Nanobody substitutions at the surface of the FdxN element excision controlling factor protein

The surface this nanobody covers is a patch of tyrosines and aliphatic side chains, drawn from a helix, the loop that follows it and neighbouring strands, with many acidic residues around its rim. It belongs to the bacterial FdxN element excision controlling factor protein. All structures and binding outcomes here are computational predictions, and none comes from an assay.

Target sequence: MDCQVESYQAIAQEIINDYARYQPSLGEIELRAIADGDSYLLISFGWNGDRRVHSTIIHLRIVDGKFWIERDETEEGVTQDLLERNVPKSDIVLAFYHPEDRKLTEFANA

Starting nanobody: QVQLQESGGGLVQPGGSLRLSCAASGDMRRFIEVGWYRQAPGHQRELVAVKPRFLGPMYTESVKGRFTISRDNARKMVYLQMNSLKPEDTAVYYCNARKWPRLRSDDEEYHYWGQGTQVTVSS

Predicted complex (target, then binder):
Amino acid sequence: MDCQVESYQAIAQEIINDYARYQPSLGEIELRAIADGDSYLLISFGWNGDRRVHSTIIHLRIVDGKFWIERDETEEGVTQDLLERNVPKSDIVLAFYHPEDRKLTEFANA
Amino acid sequence: QVQLQESGGGLVQPGGSLRLSCAASGDMRRFIEVGWYRQAPGHQRELVAVKPRFLGPMYTESVKGRFTISRDNARKMVYLQMNSLKPEDTAVYYCNARKWPRLRSDDEEYHYWGQGTQVTVSS
């Protein structure tokens, strides 16, 4: 929990920073990585022509030494980013599912 | 290694429509953005439309309201629906995919390009 939590904090920060480096080829869109405590967010905002863009793309938390994925709008899933960094499935909670539905996955319930 | 192949170009009258397709081979997991560019004779290649992985589609001003980009991830296809075509749209159209930049690697952007498909709009 101790050393692992610090490692997981670094992993979470690295993931949202990697996504935030993306600059769309068109539009006036900003992507910002924001971390506060054990919450890690990627937000997008700006303008697509005259259309307002404002959305949370990723919301990760670290709770009791595990990743809680509260929101993930990426197509391939931030879960895959965690697995590629050797985070075991037992340390990942798909928090966007109701707790009873999590039992149907190969990830942790809590 | 990814290869991109366009199809669907051709000759069409002003006001007509065409649908371009772009088939991807190889590993597409890490593409953050797909898009279409075009190049007319004597001009530089210019951006037409992009579809970021987790943002809505975006268009250059000259094609807004006439062109629609879409993506079919299951089939690894990118499409460009072109309506209300004008002679000024005559160009070779290129499919493009941008590979995901990584924090610990070179930040150089990789662009994968198709061979192009000719679109000609004339009466």
């Amino acid at each position: 929990m101790d050393c692992q939590v610090e490692s997981y904090q670094a992993i979470a920060q690295e993931i949202i920073n990697d996504y935030a480096r993306y600059q769309p080829s068109l539009g006036e869109i900003e992507l910002r990585a924001i971390a506060d405590g054990d919450s890690y967010l990627l937000i997008s905002f700006g303008w697509n022509g005259d259309r307002r863009v404002h959305s949370t793309i990723i919301h990760l938390r670290i709770v009791d030494g595990k990743f809680w994925i509260e929101r993930d709008e990426t197509e391939e899933g931030v879960t895959q980013d965690l697995l590629e960094r050797n985070v075991p499935k037992s340390d990942i909670v798909l928090a966007f599912y109701h707790p009873e539905d999590r039992k149907l996955t190969e990830f942790a319930n809590a | 290694q990814v290869q991109l192949q366009e199809s669907g170009g051709g000759l069409v009258q002003p006001g007509g429509s065409l649908r371009l397709s772009c088939a991807a081979s190889g590993d597409m997991r890490r593409f953050i953005e797909v898009g279409w560019y075009r190049q007319a004779p004597g001009h530089q290649r210019e951006l037409v439309a992009v579809k970021p992985r987790f943002l809505g589609p975006m268009y250059t001003e000259s094609v807004k309201g006439r062109f629609t980009i879409s993506r079919d991830n299951a089939r690894k296809m990118v499409y460009l629906q072109m309506n209300s075509l004008k002679p000024e749209d005559t160009a070779v159209y290129y499919c493009n995919a941008r590979k995901w930049p990584r924090l610990r690697s070179d930040d150089e952007e990789y662009h994968y390009w198709g061979q192009g498909t000719q679109v000609t709009v004339s009466s």

Numbering is sequential along each chain and follows no antibody scheme. Substitutions are always in the binder. Each mutant is made from, and compared with, the working design, meaning the best so far.

1. The mutant p.Phe54Met/p.Tyr59Phe/p.Pro101Tyr underperforms the starting design in silico. Phe54, in the binder's CDR2, sits in a pocket formed by target Tyr19, Tyr22, Leu31, Ile57 and Thr74. Methionine no longer reaches Thr74, and a flexible chain may fill this space less well than a ring. Binder positions 59 and 101 have little contact before or after, though their share in the result is unknown.

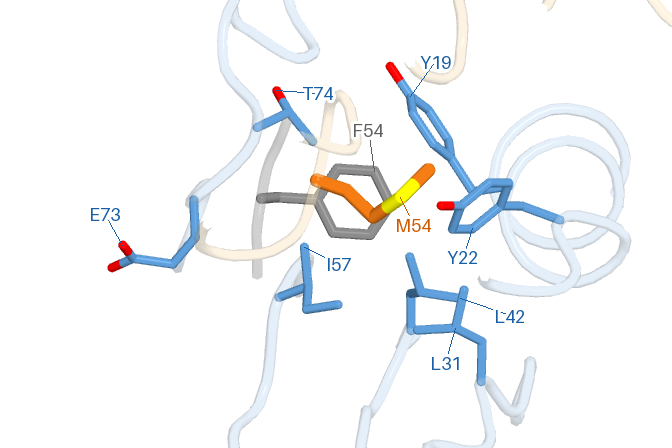
Binder p.Phe54Met among target Tyr19, Tyr22, Leu31, Ile57 and Thr74, with the old side chain gray, the new one orange and target residues blue. Here and below, any dashes link polar atoms that lie close in one sampled model; the description keeps to bonds found in a majority of the models.

2. With p.Arg30Tyr/p.Val50Trp/p.Arg98Leu, the binder underperforms badly in silico, and no reliable complex emerges. In the working design, Arg30 of CDR1 forms salt bridges with target Asp81 and Glu84, Val50 of CDR2 rests on target Leu26, and Arg98 of CDR3 hydrogen-bonds to target Ser25 and the Gln23 backbone. Lost polar pairing and crowding by tryptophan are both plausible causes.

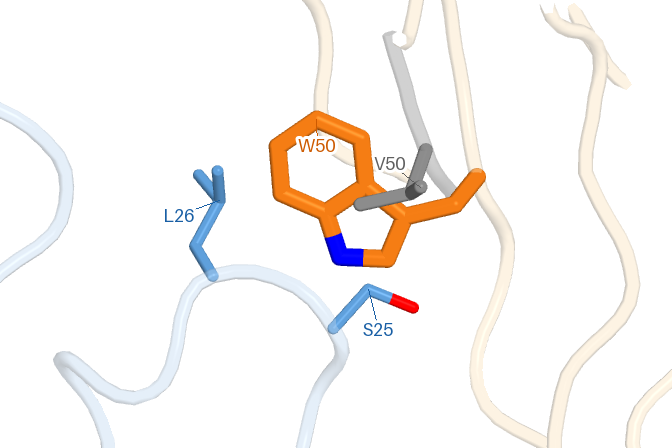
Binder p.Val50Trp beside target Ser25 and Leu26.

3. The combination p.Arg29Ser/p.Phe54Ile/p.Met58Phe underperforms in silico. Binder position 29 is marginal with either residue, and Ile54 meets the same pocket residues as phenylalanine. Phe58 keeps target Leu26 and Ile29 but trades Pro24 for Gly27. Hydrogen bonds from the binder's Pro57 backbone to target Asn48, and from framework Asn73 to target Glu75, disappear, suggesting that the binder sits a little differently.

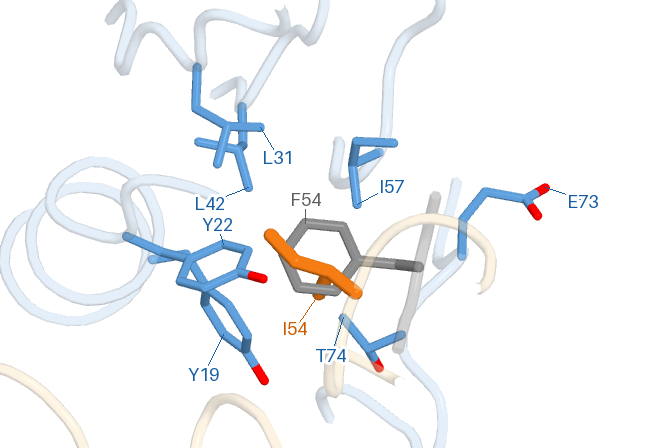
Binder p.Phe54Ile with target Tyr19, Tyr22, Leu31, Ile57 and Thr74.

4. The pair p.Ile32Lys/p.Val50Thr underperforms by a wide margin in silico, leaving the binder's placement uncertain. Binder Ile32 lies against target Tyr22, and Val50 against target Leu26. Both substitutions put polar groups at greasy contacts, where shedding water is probably costly.

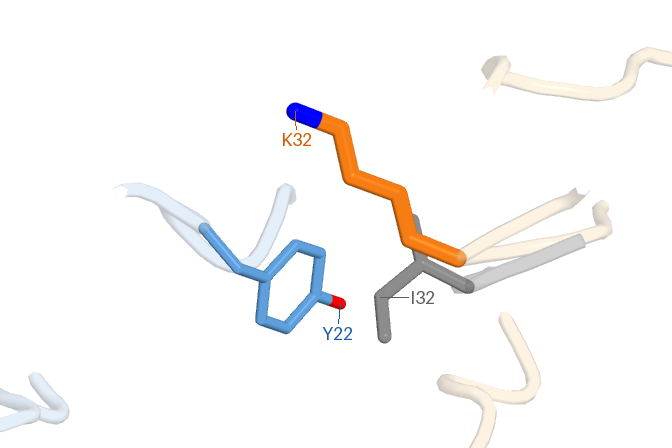
Binder p.Ile32Lys next to target Tyr22.

5. Next, p.Glu33Pro/p.Leu103Gly underperforms severely in silico and yields no trustworthy complex. Glu33 of CDR1 normally hydrogen-bonds to target Tyr22 and to both the side chain and backbone of Ser25, which proline's ring cannot do. Glycine removes the CDR3 side chain that lies along target Glu14, Asp18 and Arg21. Either substitution could also disturb the binder's backbone.

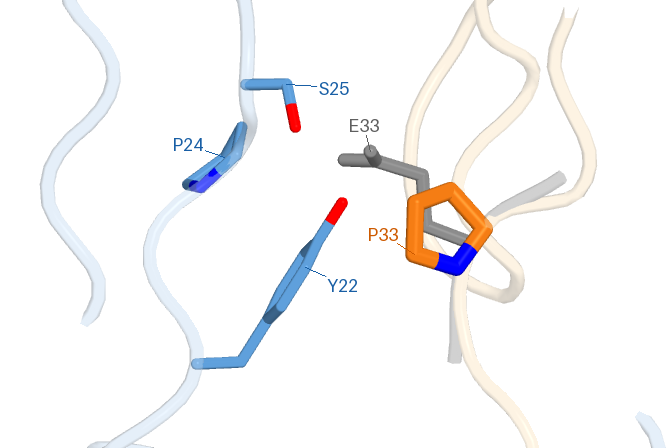
Binder p.Glu33Pro, laid onto the earlier design's pose, with target Tyr22, Pro24 and Ser25.

6. In silico, p.Arg29Gly/p.Arg30Tyr/p.Pro52Ser underperforms the working design. Binder position 29 still only grazes target Glu76, and Ser52 retains proline's contact with target Tyr22. The clearest change is at binder position 30, where tyrosine makes no lasting contact and the salt bridges to target Asp81 and Glu84 vanish. This acidic helix probably prefers a positive partner.

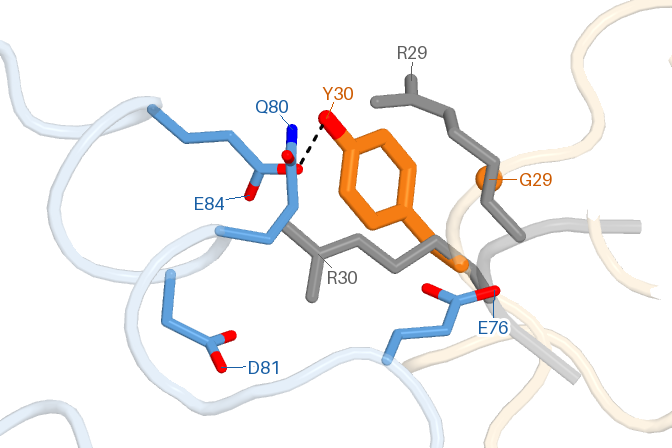
Binder p.Arg30Tyr/p.Arg29Gly near target Glu76, Gln80, Asp81 and Glu84.

7. The mutant p.Arg30His/p.Ile32Val/p.Leu103Lys underperforms in silico. Histidine, shorter than arginine and mostly neutral, merely brushes target Glu84, while Val32 stays against target Tyr22. Lys103 gains a salt bridge to target Glu14 but gives up leucine's contacts with Asp18 and Arg21. The new ion pair apparently does not offset the losses.

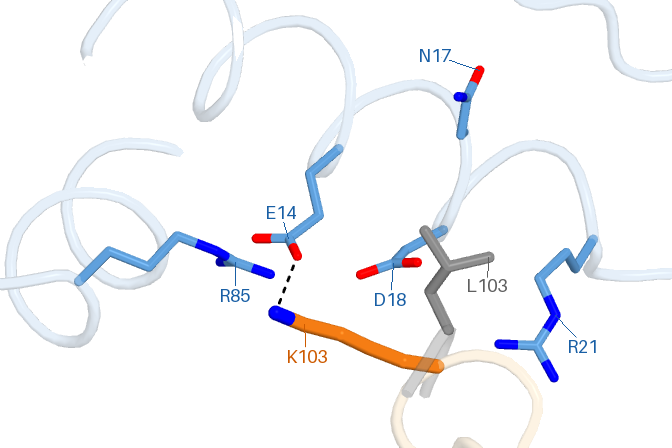
Binder p.Leu103Lys with target Glu14, Asp18 and Arg21.

8. For p.Val50Leu/p.Phe54Leu/p.Asp107Ser, the result is marked underperformance in silico. Leu50 touches target Ser25 as well as Leu26, Leu54 keeps the pocket partners, and binder position 107 stays off the target. The binder's Pro57 backbone loses its bond to target Asn48, and small contacts shift elsewhere, but these changes do not explain so large a drop.

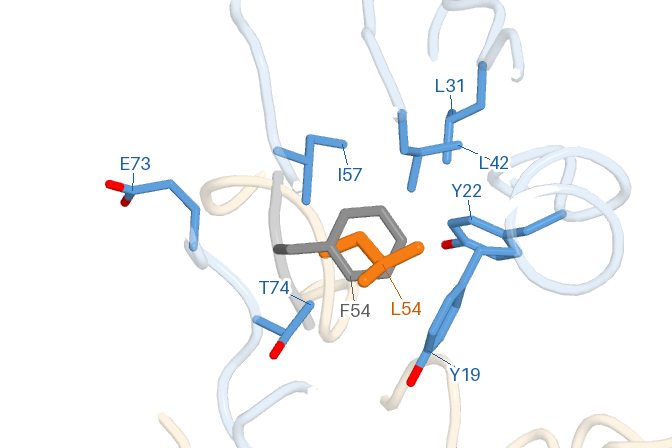
Binder p.Phe54Leu among target Tyr19, Tyr22, Leu31, Ile57 and Thr74.

9. The substitutions p.Leu55Asp/p.Arg98Pro/p.Leu103Arg together underperform in silico. In CDR2, Asp55 exchanges a hydrophobic contact with target Ile29 for a hydrogen bond to target Ser44. Neither Pro98 nor Arg103 holds on to the target, so their predecessors' bonds to Gln23, Ser25 and Asp18 go. A charge in nonpolar surroundings or a proline-altered CDR3 could be responsible.

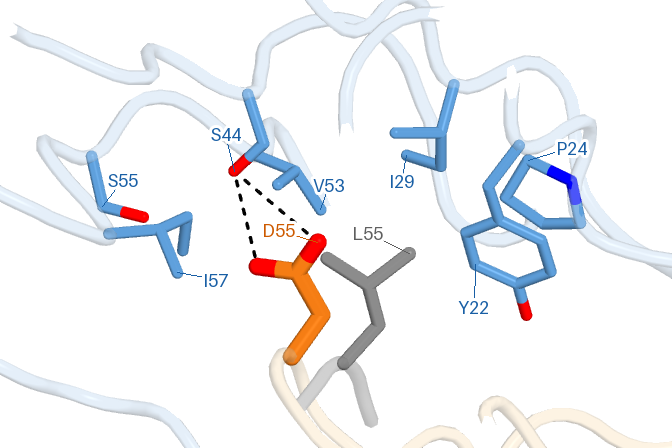
Binder p.Leu55Asp with target Pro24, Ile29, Ser44 and Val53.

10. The pair p.Arg53Lys/p.Arg102Ser outperforms the starting design in silico and becomes the working design. Arg53 of CDR2 lay against target Glu75, whereas lysine lies against target Thr74 and hydrogen-bonds to its backbone. Position 102 in CDR3 remains peripheral, but serine removes a positive charge near target Arg21. Binder Ile32 also gains target Tyr19, and Leu103 gains target Asn17. The new bond, reduced repulsion or both may account for the gain.

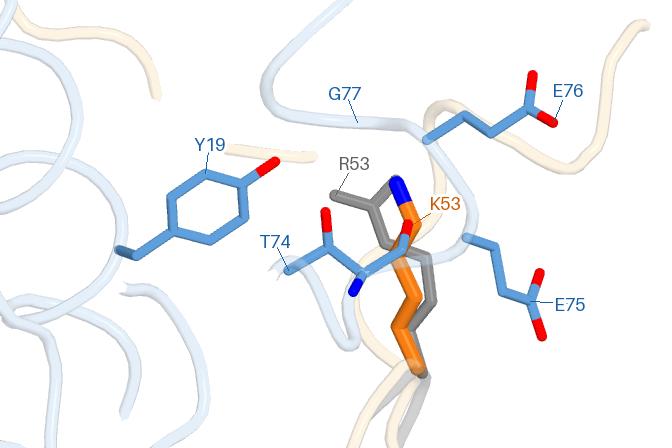
Binder p.Arg53Lys beside target Tyr19, Thr74 and Glu75.

11. Against this new working design, p.Glu33Pro/p.Trp100Leu/p.Arg104Glu underperforms heavily in silico, with no dependable placement. In the parent's CDR3, Trp100 covers target Asp18 and Tyr19, and Arg104 touches target Arg85 despite their like charges. This is another collapse involving Pro33, which casts suspicion on the loss of Glu33's hydrogen bonds without proving the case.

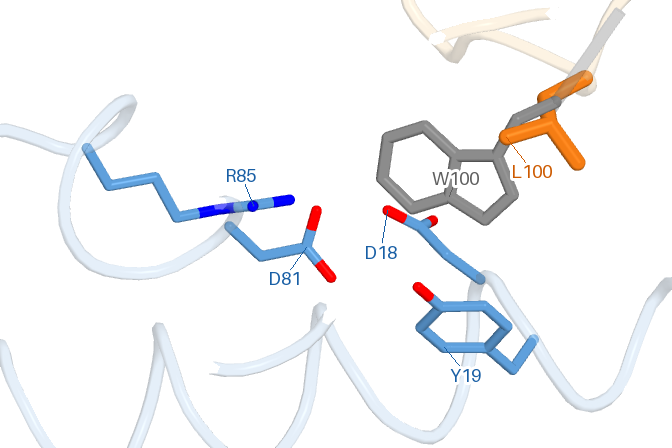
Binder p.Trp100Leu, laid onto the earlier design's pose, with target Asp18, Tyr19, Asp81 and Arg85.

12. The mutant p.Ile32Val/p.Phe54Tyr/p.Arg104Asp strongly underperforms in silico. The shorter Val32 keeps target Tyr22 but loses Tyr19. Asp104 might seem a good match for target Arg85, yet it makes no persistent contact, and neighbouring Leu103 lets go of target Asn17 and Arg21. Tyr54 retains the pocket partners, although its hydroxyl may be awkward to bury there.

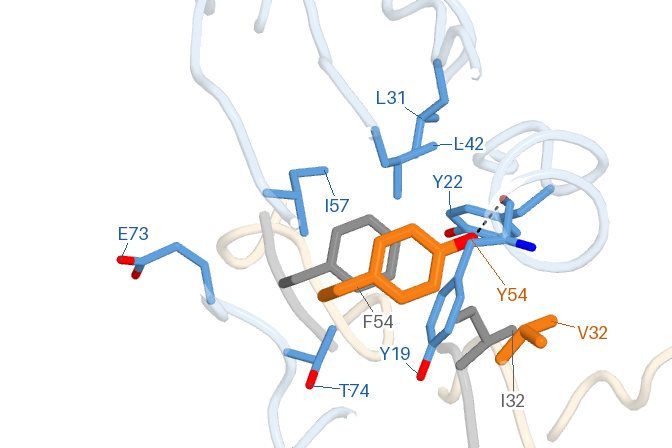
Binder p.Phe54Tyr/p.Ile32Val with target Tyr19, Tyr22, Leu31, Ile57 and Thr74.

13. In silico, p.Phe54His/p.Pro57Thr/p.Trp100Arg underperforms drastically, and the complex cannot be modelled with confidence. Histidine offers a smaller, polar ring to the pocket, and arginine puts a charge where tryptophan covered target Asp18 and Tyr19. Threonine may loosen the stretch of CDR2 whose backbone bonds to target Asn48. These effects cannot be separated.

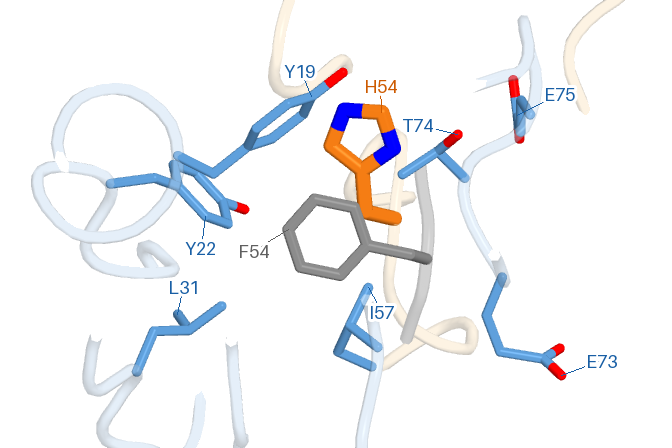
Binder p.Phe54His among target Tyr19, Tyr22, Leu31, Ile57 and Thr74.

14. With p.Arg29Ser/p.Gly56Asp/p.Trp100Leu, the binder outperforms the working design in silico, and all three substitutions are carried forward. Leu100 covers target Asp18 and Tyr19 as tryptophan did, so a large ring seems unnecessary. Ser29 stays off the target, Asp56 of CDR2 just reaches target Asn48, and binder Met58 loses target Pro24. The contacts do not explain the gain. They leave open which substitution helps, though Leu100 alone is now an unlikely cause of the collapse of mutant 11.

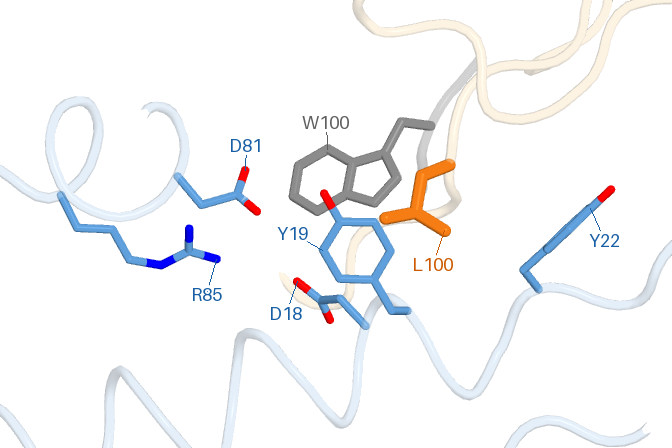
Binder p.Trp100Leu with target Asp18, Tyr19 and Tyr22.

15. The pair p.Arg98His/p.Leu103Arg roughly matches the working design in silico and is not kept. His98 only skims target Tyr22 and Ser25, without arginine's hydrogen bonds. Arg103 leaves target Asp18 and Arg21 for a salt bridge with Glu14, also approaching the like-charged Arg85. Either gains and losses cancel, or the original contacts are less important than they look.

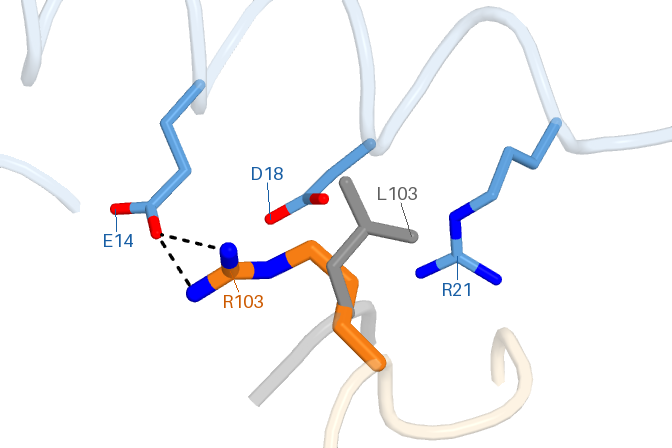
Binder p.Leu103Arg beside target Glu14, Asp18 and Arg21.

16. In silico, p.Pro101Phe/p.Leu103Val performs about level with the working design, which stays unchanged. Phe101 leans on target Arg21, which proline hardly reached, while Val103 touches target Glu14 instead of Asp18 and Arg21. This exposed helix face appears to accept more than one arrangement of CDR3.

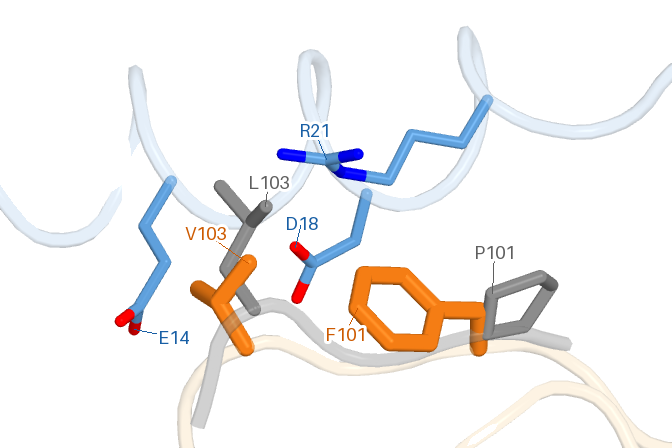
Binder p.Leu103Val/p.Pro101Phe with target Glu14, Asp18 and Arg21.

17. The mutant p.Phe54Ser/p.Leu100Met underperforms sharply in silico. Phe54 in the working design reaches target Tyr19, Tyr22, Leu31, Ile57, Glu73 and Thr74, and serine retains only Ile57. Met100 keeps target Tyr19 but loses Asp18. The nearly empty pocket is the likelier cause, since methionine is a mild replacement for leucine.

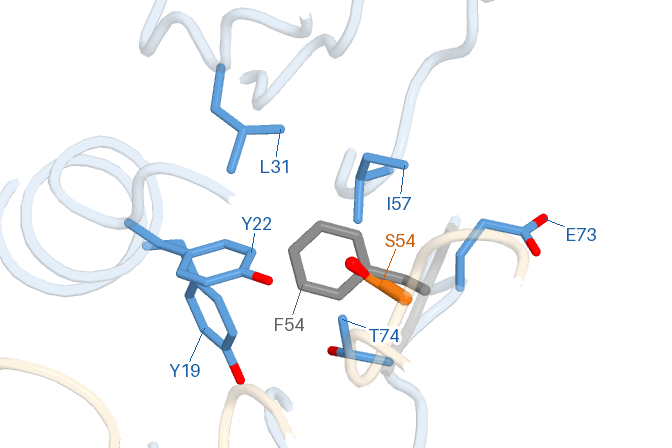
Binder p.Phe54Ser with target Tyr19, Tyr22, Leu31, Ile57, Glu73 and Thr74.

18. A large underperformance in silico follows p.Ile32Val/p.Pro52Arg, with no credible bound arrangement. Binder Ile32 and Pro52 both press on target Tyr22, and Ile32 also on Tyr19. Valine at position 32 still allowed a complex in mutants 7 and 12, so suspicion falls on arginine, which may be too long and too charged for proline's place.

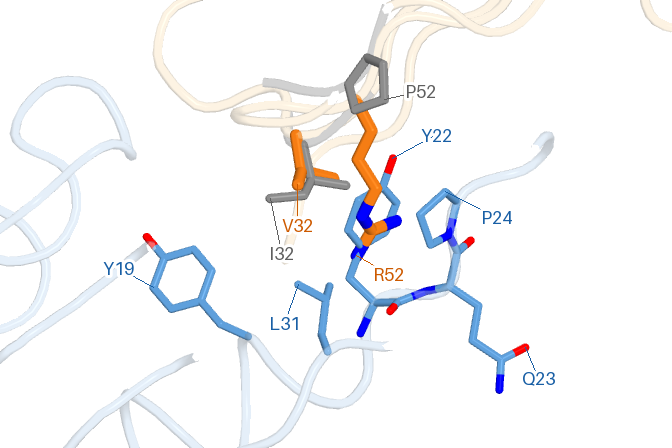
Binder p.Pro52Arg/p.Ile32Val, laid onto the earlier design's pose, with target Tyr19, Tyr22 and Pro24.

19. The pair p.Pro52Asp/p.Phe54Leu underperforms in silico. Asp52 stays against target Tyr22 and adds a hydrogen bond to it. Leu54 gains target Leu42 but loses Glu73 and Thr74. Binder Lys53 also leaves Thr74, and Arg30 loses its salt bridge to target Asp81. New bonds to target Glu75, from the Lys53 backbone and framework Arg71, apparently do not compensate.

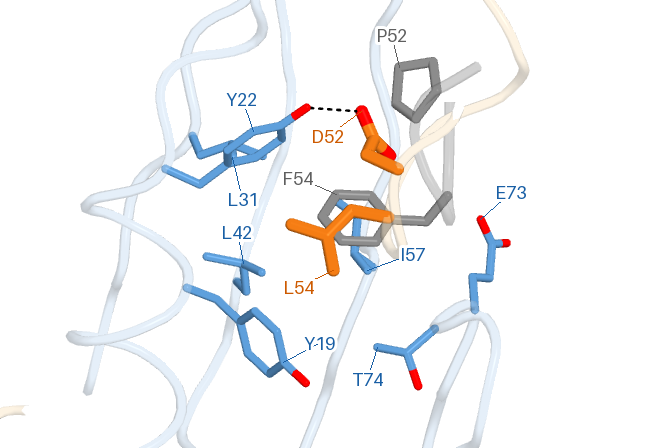
Binder p.Phe54Leu/p.Pro52Asp with target Tyr19, Tyr22, Leu31, Leu42 and Ile57.

The best design overall is mutant 14, which carries p.Arg29Ser/p.Arg53Lys/p.Gly56Asp/p.Trp100Leu/p.Arg102Ser. It outperforms the starting nanobody in silico, and its interface is predicted with confidence.

Final nanobody: QVQLQESGGGLVQPGGSLRLSCAASGDMSRFIEVGWYRQAPGHQRELVAVKPKFLDPMYTESVKGRFTISRDNARKMVYLQMNSLKPEDTAVYYCNARKLPSLRSDDEEYHYWGQGTQVTVSS

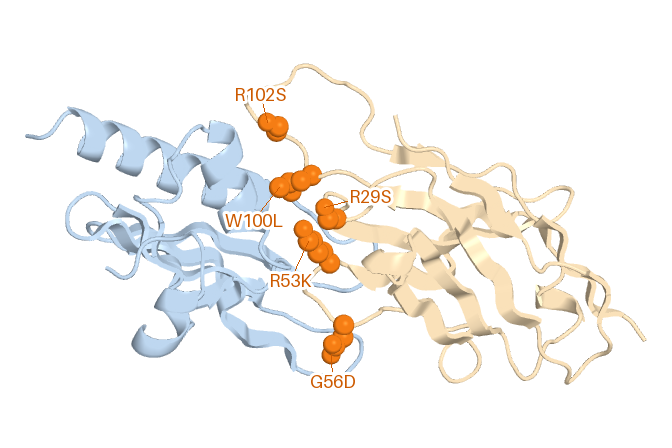
The whole final complex, with the target pale blue, the binder pale orange and side chains that differ from the start as orange spheres.

The predictions favor a binder that covers target Tyr19 and Tyr22 and fills the pocket they form with Leu31 and Ile57. Phenylalanine at binder position 54 suits this best: every mutant replacing it underperforms, although each carries other substitutions too. Around it, the favored designs keep compact nonpolar residues, with Ile32 and Pro52 on the tyrosines, Leu47, Val50 and Met58 on target Leu26, and Leu55 on target Ile29. Leucine suffices at binder position 100.

The favored polar contacts are binder Glu33 with target Tyr22 and Ser25, Arg30 with target Asp81, and Lys53 with the target's Thr74 backbone. Binder positions 98, 101 and 103 appear more negotiable, and the peripheral arginines at 29 and 102 can give way to serine. The predictions argue against proline at binder position 33, small or polar residues at 54, long charged side chains at 32 or 52, and giving up the positive charge at 30.